Interviewer: Which surface of the target does this binder cover?

Designer: A patch of loops and adjoining helices on a protein-tyrosine-phosphatase from Bdelloidea. The 64-residue minibinder lays four strands across it. All structures and outcomes here are computed, so they are plausible but unconfirmed by measurement.

Interviewer: The target sequence is: MASRPLKFDCSELIKDFLYLGSAPTSKNINGLKTLNITHIVNLAGKCHFPSDFIYGEFHIPDRSESTEKFDEHLEPLLKFIDEARTTPGHNSRVLVHCQGGISRTPTIAIIYLMHSLHMTLNDAFQLVQEKRPNMRPNTDHLKKLLKVEQSMFGKNSISEEALQTFLVNKTRKT

The starting binder is: SNKKDYKPPFLEKGDNSLFVAIFPEGVVLFQVAVGNNYYEEYVPVNSKEELKKEYLKYLKEAFG

Folding the sequences together gives this model.
Amino acid sequence: MASRPLKFDCSELIKDFLYLGSAPTSKNINGLKTLNITHIVNLAGKCHFPSDFIYGEFHIPDRSESTEKFDEHLEPLLKFIDEARTTPGHNSRVLVHCQGGISRTPTIAIIYLMHSLHMTLNDAFQLVQEKRPNMRPNTDHLKKLLKVEQSMFGKNSISEEALQTFLVNKTRKT
Amino acid sequence: SNKKDYKPPFLEKGDNSLFVAIFPEGVVLFQVAVGNNYYEEYVPVNSKEELKKEYLKYLKEAFG
């Protein structure tokens, strides 16, 4: 009988503030309470505990036809996270999640780092990958990240090919 | 969804769930939740027959 390492699927991206997860993360109220989560950014799924957490509902489809929805939600989504960060006492803790937590969730996390912490895409991508090694933004989301960086900073710090190389090297299994 | 030849990538029943992602290099990610217990496994898959076999295995682990 092989035992699997059982875990709470939750990655701390910004110490004491920003956490990344999946749909199982969003349903685990004991895990969320233990981490003192206060705010939930729901990118896909149900609002499971509306009496316990402050929800930002920003449902983003996973494919390229979602560009309009992505763009429509992006500014309000980033504002929601920033307002939680500036809450008096600085005790807010934010979970960002989608279904699998591997594409939409890390994509939003990378954009937040670029937008609010002024990191380049190259640096933000590698930080999120370090904190959440299972991330695998799909090709549409990689292209979105490049467009967002170009719009914010007037240039790209890294190519799509280099981003794909980072992903393949980290997630490959025999 | 646009992936009509496969089961939905996310199935949920009560506190249990299964998420599946298929990568171009022939590796499949299975994320299983049984109540508060979560695990993920990367499984190399070389054919549709292997994919169906592995999917049914993880479906049973998630939902009995």

Each round edits the parent sequence, the best design so far. What does E40D do?

Designer: Binder E40 hydrogen-bonds to target N134. The edit is predicted to weaken binding greatly, leaving no reliable pose. Aspartate keeps the charge but is one carbon shorter, so reach probably matters.

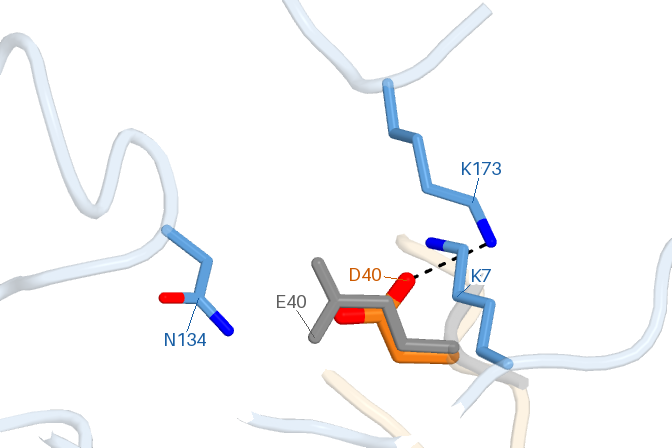
E40D near target K7, N134 and K173, with the old side chain gray, the new one orange and target residues blue. These views use one predicted model apiece and draw its polar contacts as dashes; the discussion ignores those that don't recur across predictions.

Interviewer: And S17E/Q31N?

Designer: Binder S17 grazes target P24, while binder Q31 hydrogen-bonds to the backbone of target G100. Computed binding drops sharply, and the binder's placement becomes uncertain. The shorter amide may fall short, or the glutamate may fit poorly.

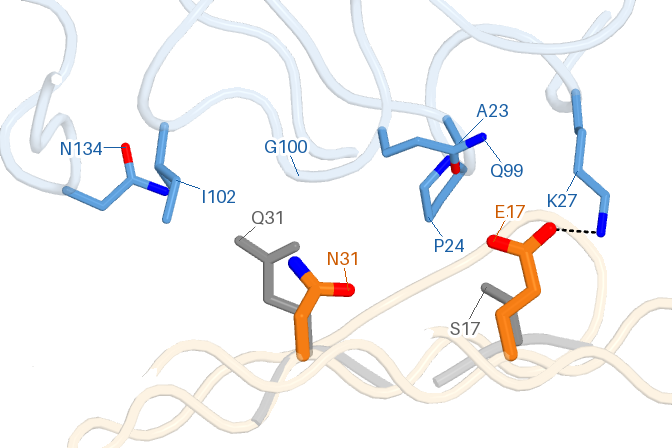
S17E/Q31N near target P24 and G100.

Interviewer: What about Y38F?

Designer: Binder Y38 pairs backbones with target K7, lies against K7, D9 and P24, and hydrogen-bonds to D9. The edit is predicted to strengthen binding and is carried forward. Phenylalanine keeps everything except the bond to D9. Perhaps that bond does not repay the cost of taking the hydroxyl out of water.

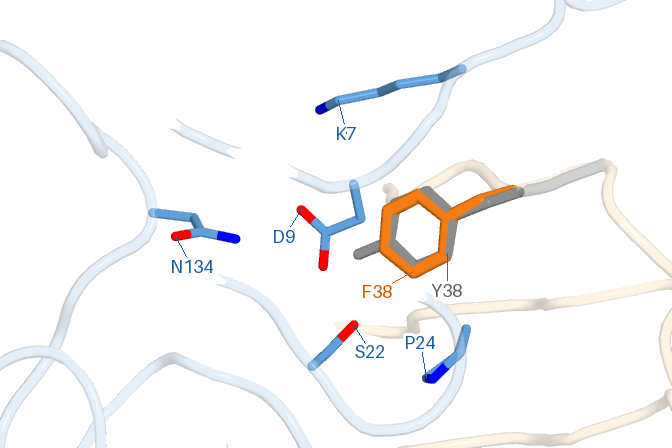
Y38F near target K7, D9 and P24.

Interviewer: How does D15N fare?

Designer: Binder D15, in a loop, just brushes target K27. Computed binding is essentially unchanged, so the parent sequence stays. Asparagine makes the same glancing contact, suggesting this charge contributes little.

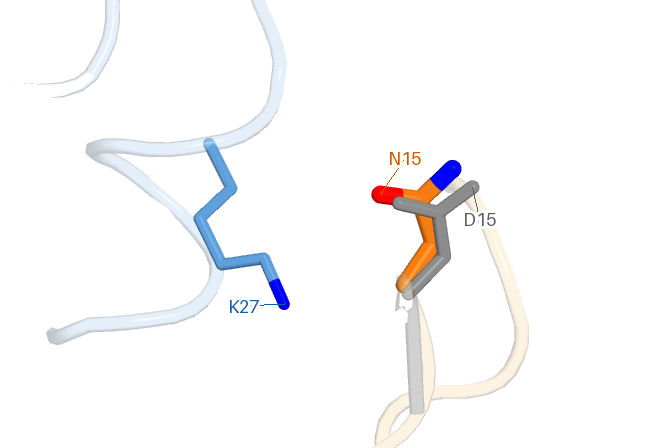
D15N beside target K27.

Interviewer: And E25H/F38E?

Designer: Binder E25 forms a salt bridge with target R136, and binder F38 rests on target K7, D9 and P24. The pair comes out far behind in the prediction, with no dependable pose. Losing the bridge could hurt, as could putting an acid beside target D9.

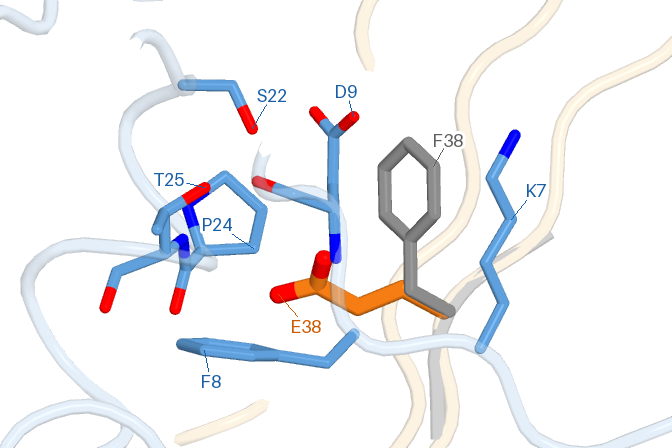
F38E, overlaid on the earlier pose, near target K7, D9 and P24.

Interviewer: What happens with E12Y?

Designer: Binder E12, on the first strand, makes a salt bridge with target K27. The variant is expected to be a much weaker binder. Tyrosine finds no lasting contact, so it apparently offers nothing to replace the charge pair.

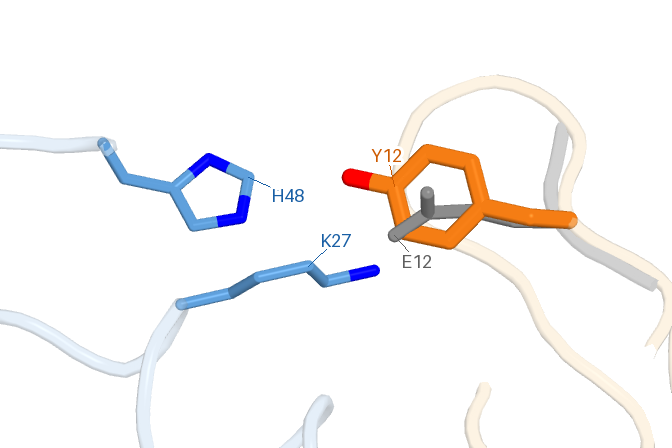
E12Y near target K27 and H48.

Interviewer: And F19Q/A21D?

Designer: On the second strand, binder F19 covers target Q99, G100 and I102, and binder A21 skims that isoleucine. These edits are predicted to impair binding severely. No trustworthy pose emerges. Polar groups probably suit this nonpolar contact poorly, though neither edit can be singled out.

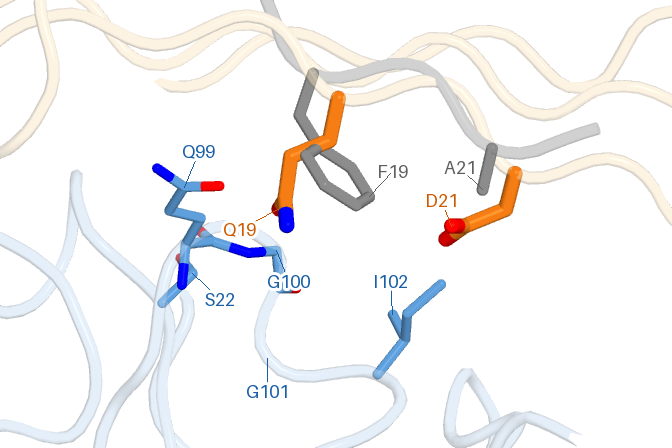
F19Q/A21D, overlaid on the earlier pose, near target Q99, G100 and I102.

Interviewer: What of F10L/F19H?

Designer: Binder F10 sits against target A23 and Q99, sharing the latter with binder F19. Computed binding goes down steeply. Leucine hardly reaches its partners, histidine keeps only target G100, and binder F23 leaves target I102. Thinner packing overall is the likely cause.

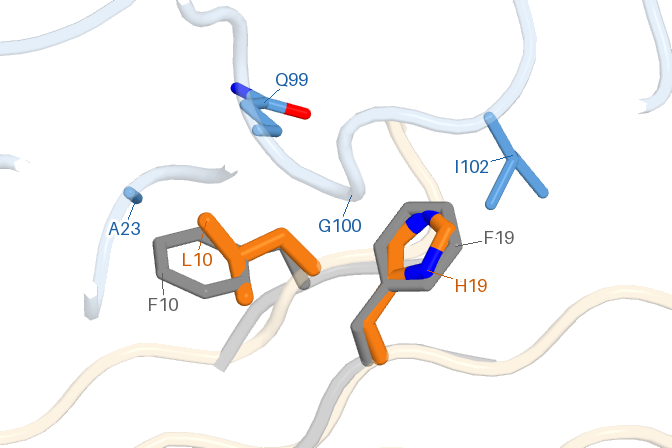
F10L/F19H near target A23, Q99, G100 and I102.

Interviewer: What does E12Q do?

Designer: It puts a similarly sized amide where binder E12 pairs with target K27. This is predicted to weaken binding, though less than tyrosine. Glutamine only grazes target K27 and H48, which suggests the position needs the charge as well as the shape.

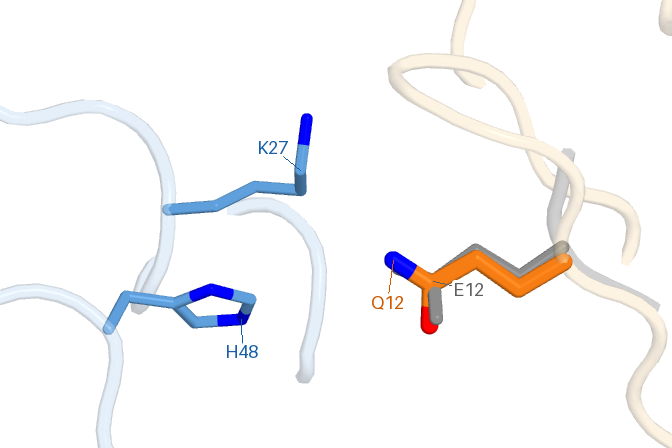
E12Q near target K27 and H48.

Interviewer: And E25L?

Designer: This changes only the binder loop residue that bridges to target R136. It comes out far behind in the prediction, without a settled pose. Both replacements of binder E25 remove the acid, so that salt bridge probably anchors the loop.

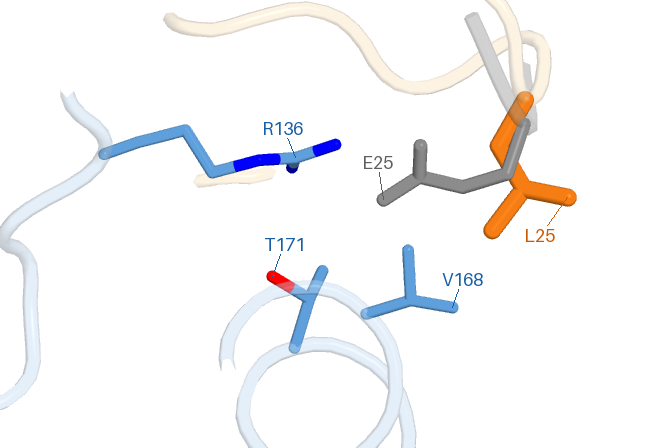
E25L, overlaid on the earlier pose, near target R136, V168 and T171.

Interviewer: How about V27I?

Designer: Binder V27, on the third strand, scarcely meets target T171. Computed binding goes up, and the edit joins the parent sequence. Isoleucine nestles against target T171 and R172, its extra carbon plausibly filling a gap. Binder Y42 also reaches target T174, but it does so with D15N too, without benefit.

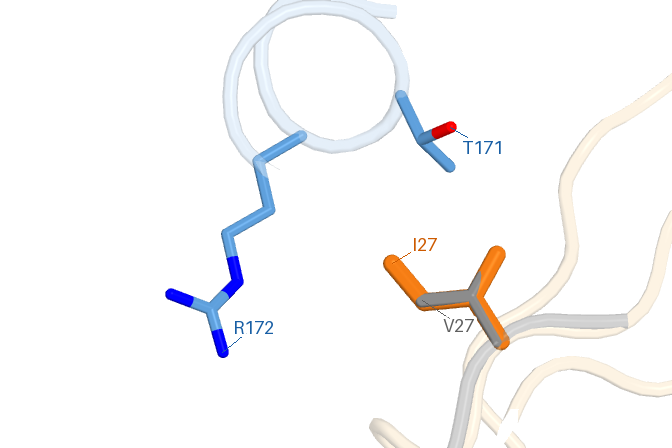
V27I beside target T171 and R172.

Interviewer: And F23R?

Designer: Binder F23 lies against target I102, R136 and T171. The variant is expected to be a far weaker binder. Arginine hydrogen-bonds to target T171 and the backbone of N134, but binder E25 switches from target R136 to R172, and binder L29 loses target I102. A positive charge beside target R136 may disrupt more than the new bonds repay.

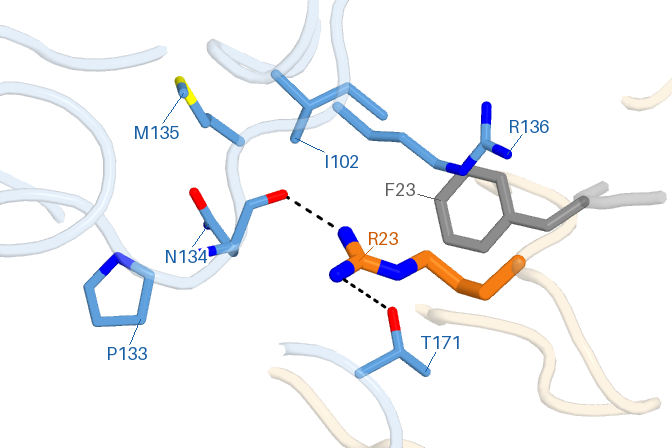
F23R near target I102, N134, R136 and T171.

Interviewer: What comes of K4Y/P8T?

Designer: Neither binder loop residue has a stable target contact beforehand. The pair is predicted to improve binding, and both are kept. The tyrosine lies along target E161, Q164 and V168, hydrogen-bonding to E161, while the threonine merely brushes target D62. Binder Y6 gains contact with target N138 and a hydrogen bond to the backbone of R136, although binder F10 loses target A23. The wider interface probably helps, but this round cannot apportion the credit.

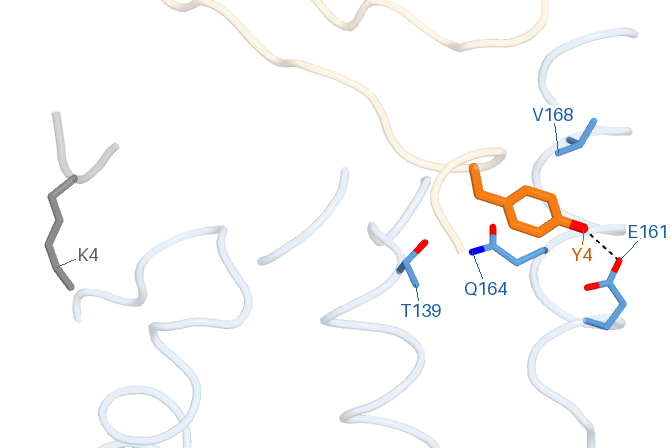
K4Y, with the old binder overlaid on the new pose, near target E161, Q164 and V168.

Interviewer: And Y39H?

Designer: Binder Y39, on the fourth strand, touches target R4 and L6. The prediction comes out about level, and tyrosine stays. Histidine loses target L6 but adds a hydrogen bond to R4, possibly an even trade.

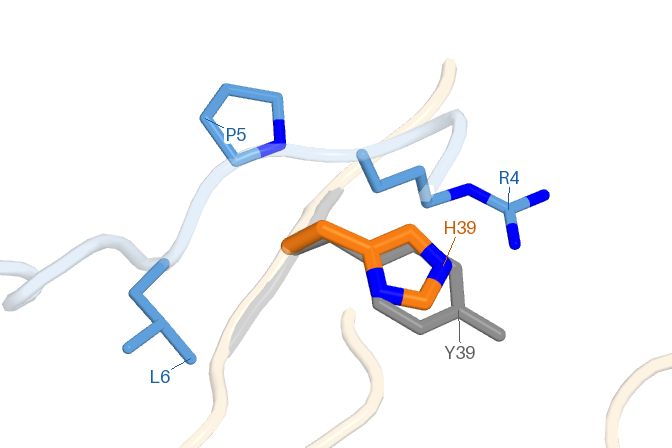
Y39H near target R4, P5 and L6.

Interviewer: What about A21Y/A33P?

Designer: Binder A21 lightly meets target I102, and binder A33 rests on target P24. Computed binding falls a long way. Tyrosine now presses on target I102, but proline holds no contact. Binder E12 and G14 lose their bonds to target K27, and binder F10 leaves target Q99, despite new contacts from binder D15 and V34. The bulky ring may shift the sheet, or proline, lacking a backbone NH, may distort its strand.

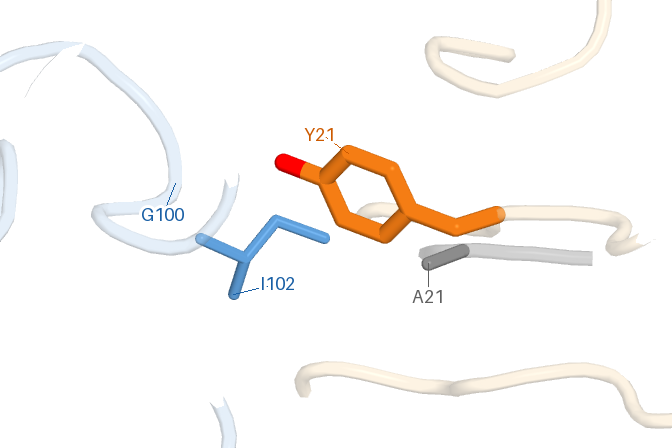
A21Y near target G100 and I102.

Interviewer: And F19L/E41L?

Designer: Binder F19 spans target Q99, G100 and I102, while binder E41 forms a salt bridge with target R4. Predicted binding holds roughly steady, and neither edit is kept. Binder L19 retains only target Q99, and binder L41 hardly meets target R4. The contacts do not explain why these losses are tolerated.

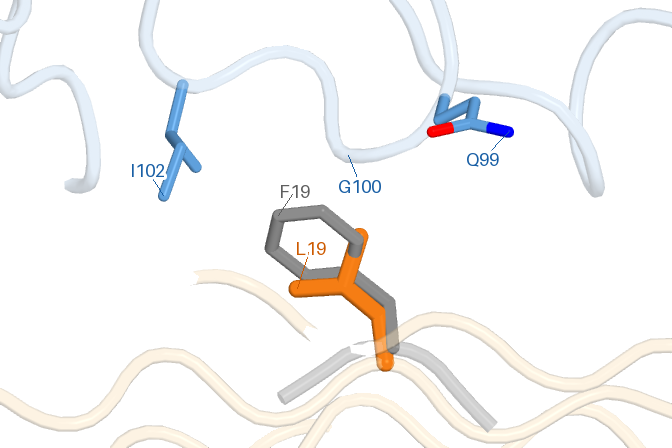
F19L near target Q99, G100 and I102.

Interviewer: How does F23Y do?

Designer: In the current parent sequence, binder F23 contacts target R136 and T171. Computed binding barely moves, so phenylalanine remains. Tyrosine keeps both partners, although binder E25 and L29 lose some packing. The ring seems to be what counts.

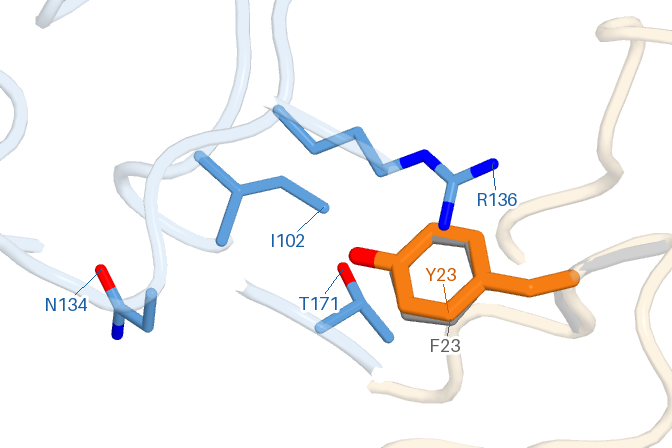
F23Y near target I102, R136 and T171.

Interviewer: And F19W?

Designer: This enlarges the binder ring over target Q99, G100 and I102. It is predicted to impair binding. Tryptophan touches the same residues, but binder Y4 loses its hydrogen bond to target E161. The extra bulk may nudge the binder out of position.

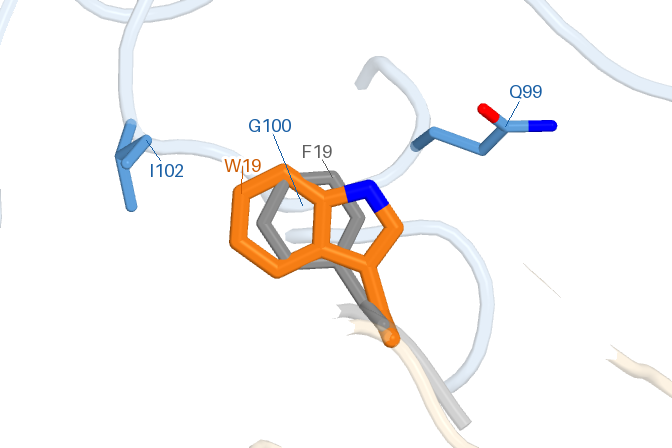
F19W near target Q99, G100 and I102.

Interviewer: Which design is best overall?

Designer: The one carrying K4Y/P8T/V27I/Y38F, which is expected to be a much stronger binder than the start and has a confidently modelled interface.

Its sequence is: SNKYDYKTPFLEKGDNSLFVAIFPEGIVLFQVAVGNNFYEEYVPVNSKEELKKEYLKYLKEAFG

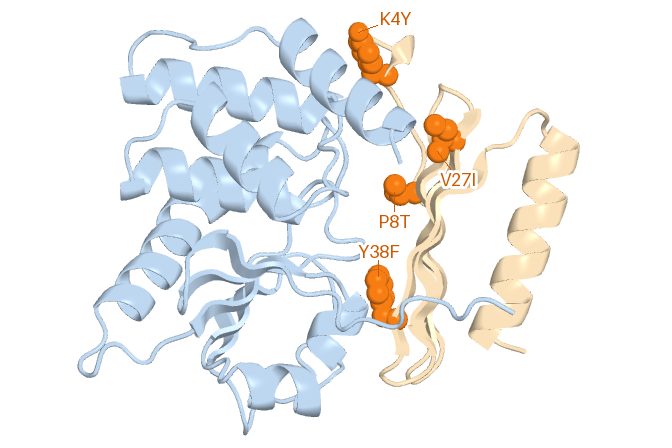
The final complex, with the target pale blue, the binder pale orange and side chains that differ from the start as orange spheres.

Interviewer: So what does this target want from a binder?

Designer: The predictions favor glutamates at binder positions 12, 25 and 40, facing target K27, R136 and N134 respectively. For packing, they favor phenylalanine at 38 against target P24, isoleucine at 27 against target T171 and R172, and an uncharged aromatic ring at 23. Phenylalanine suits position 19, over the target loop from Q99 to I102, with leucine tolerated in one paired edit.

On evidence from pairs alone, they also favor tyrosine at binder position 4 with threonine at 8, and keeping binder F10, Q31 and the alanines at 21 and 33. Binder positions 15, 39 and 41 appear more forgiving.

They argue against removing the binder's charges at 12 or 25, shortening the side chain at 40, or placing arginine at 23 or tryptophan at 19. Less certainly, they disfavor polar residues at 19 and an acid at 38.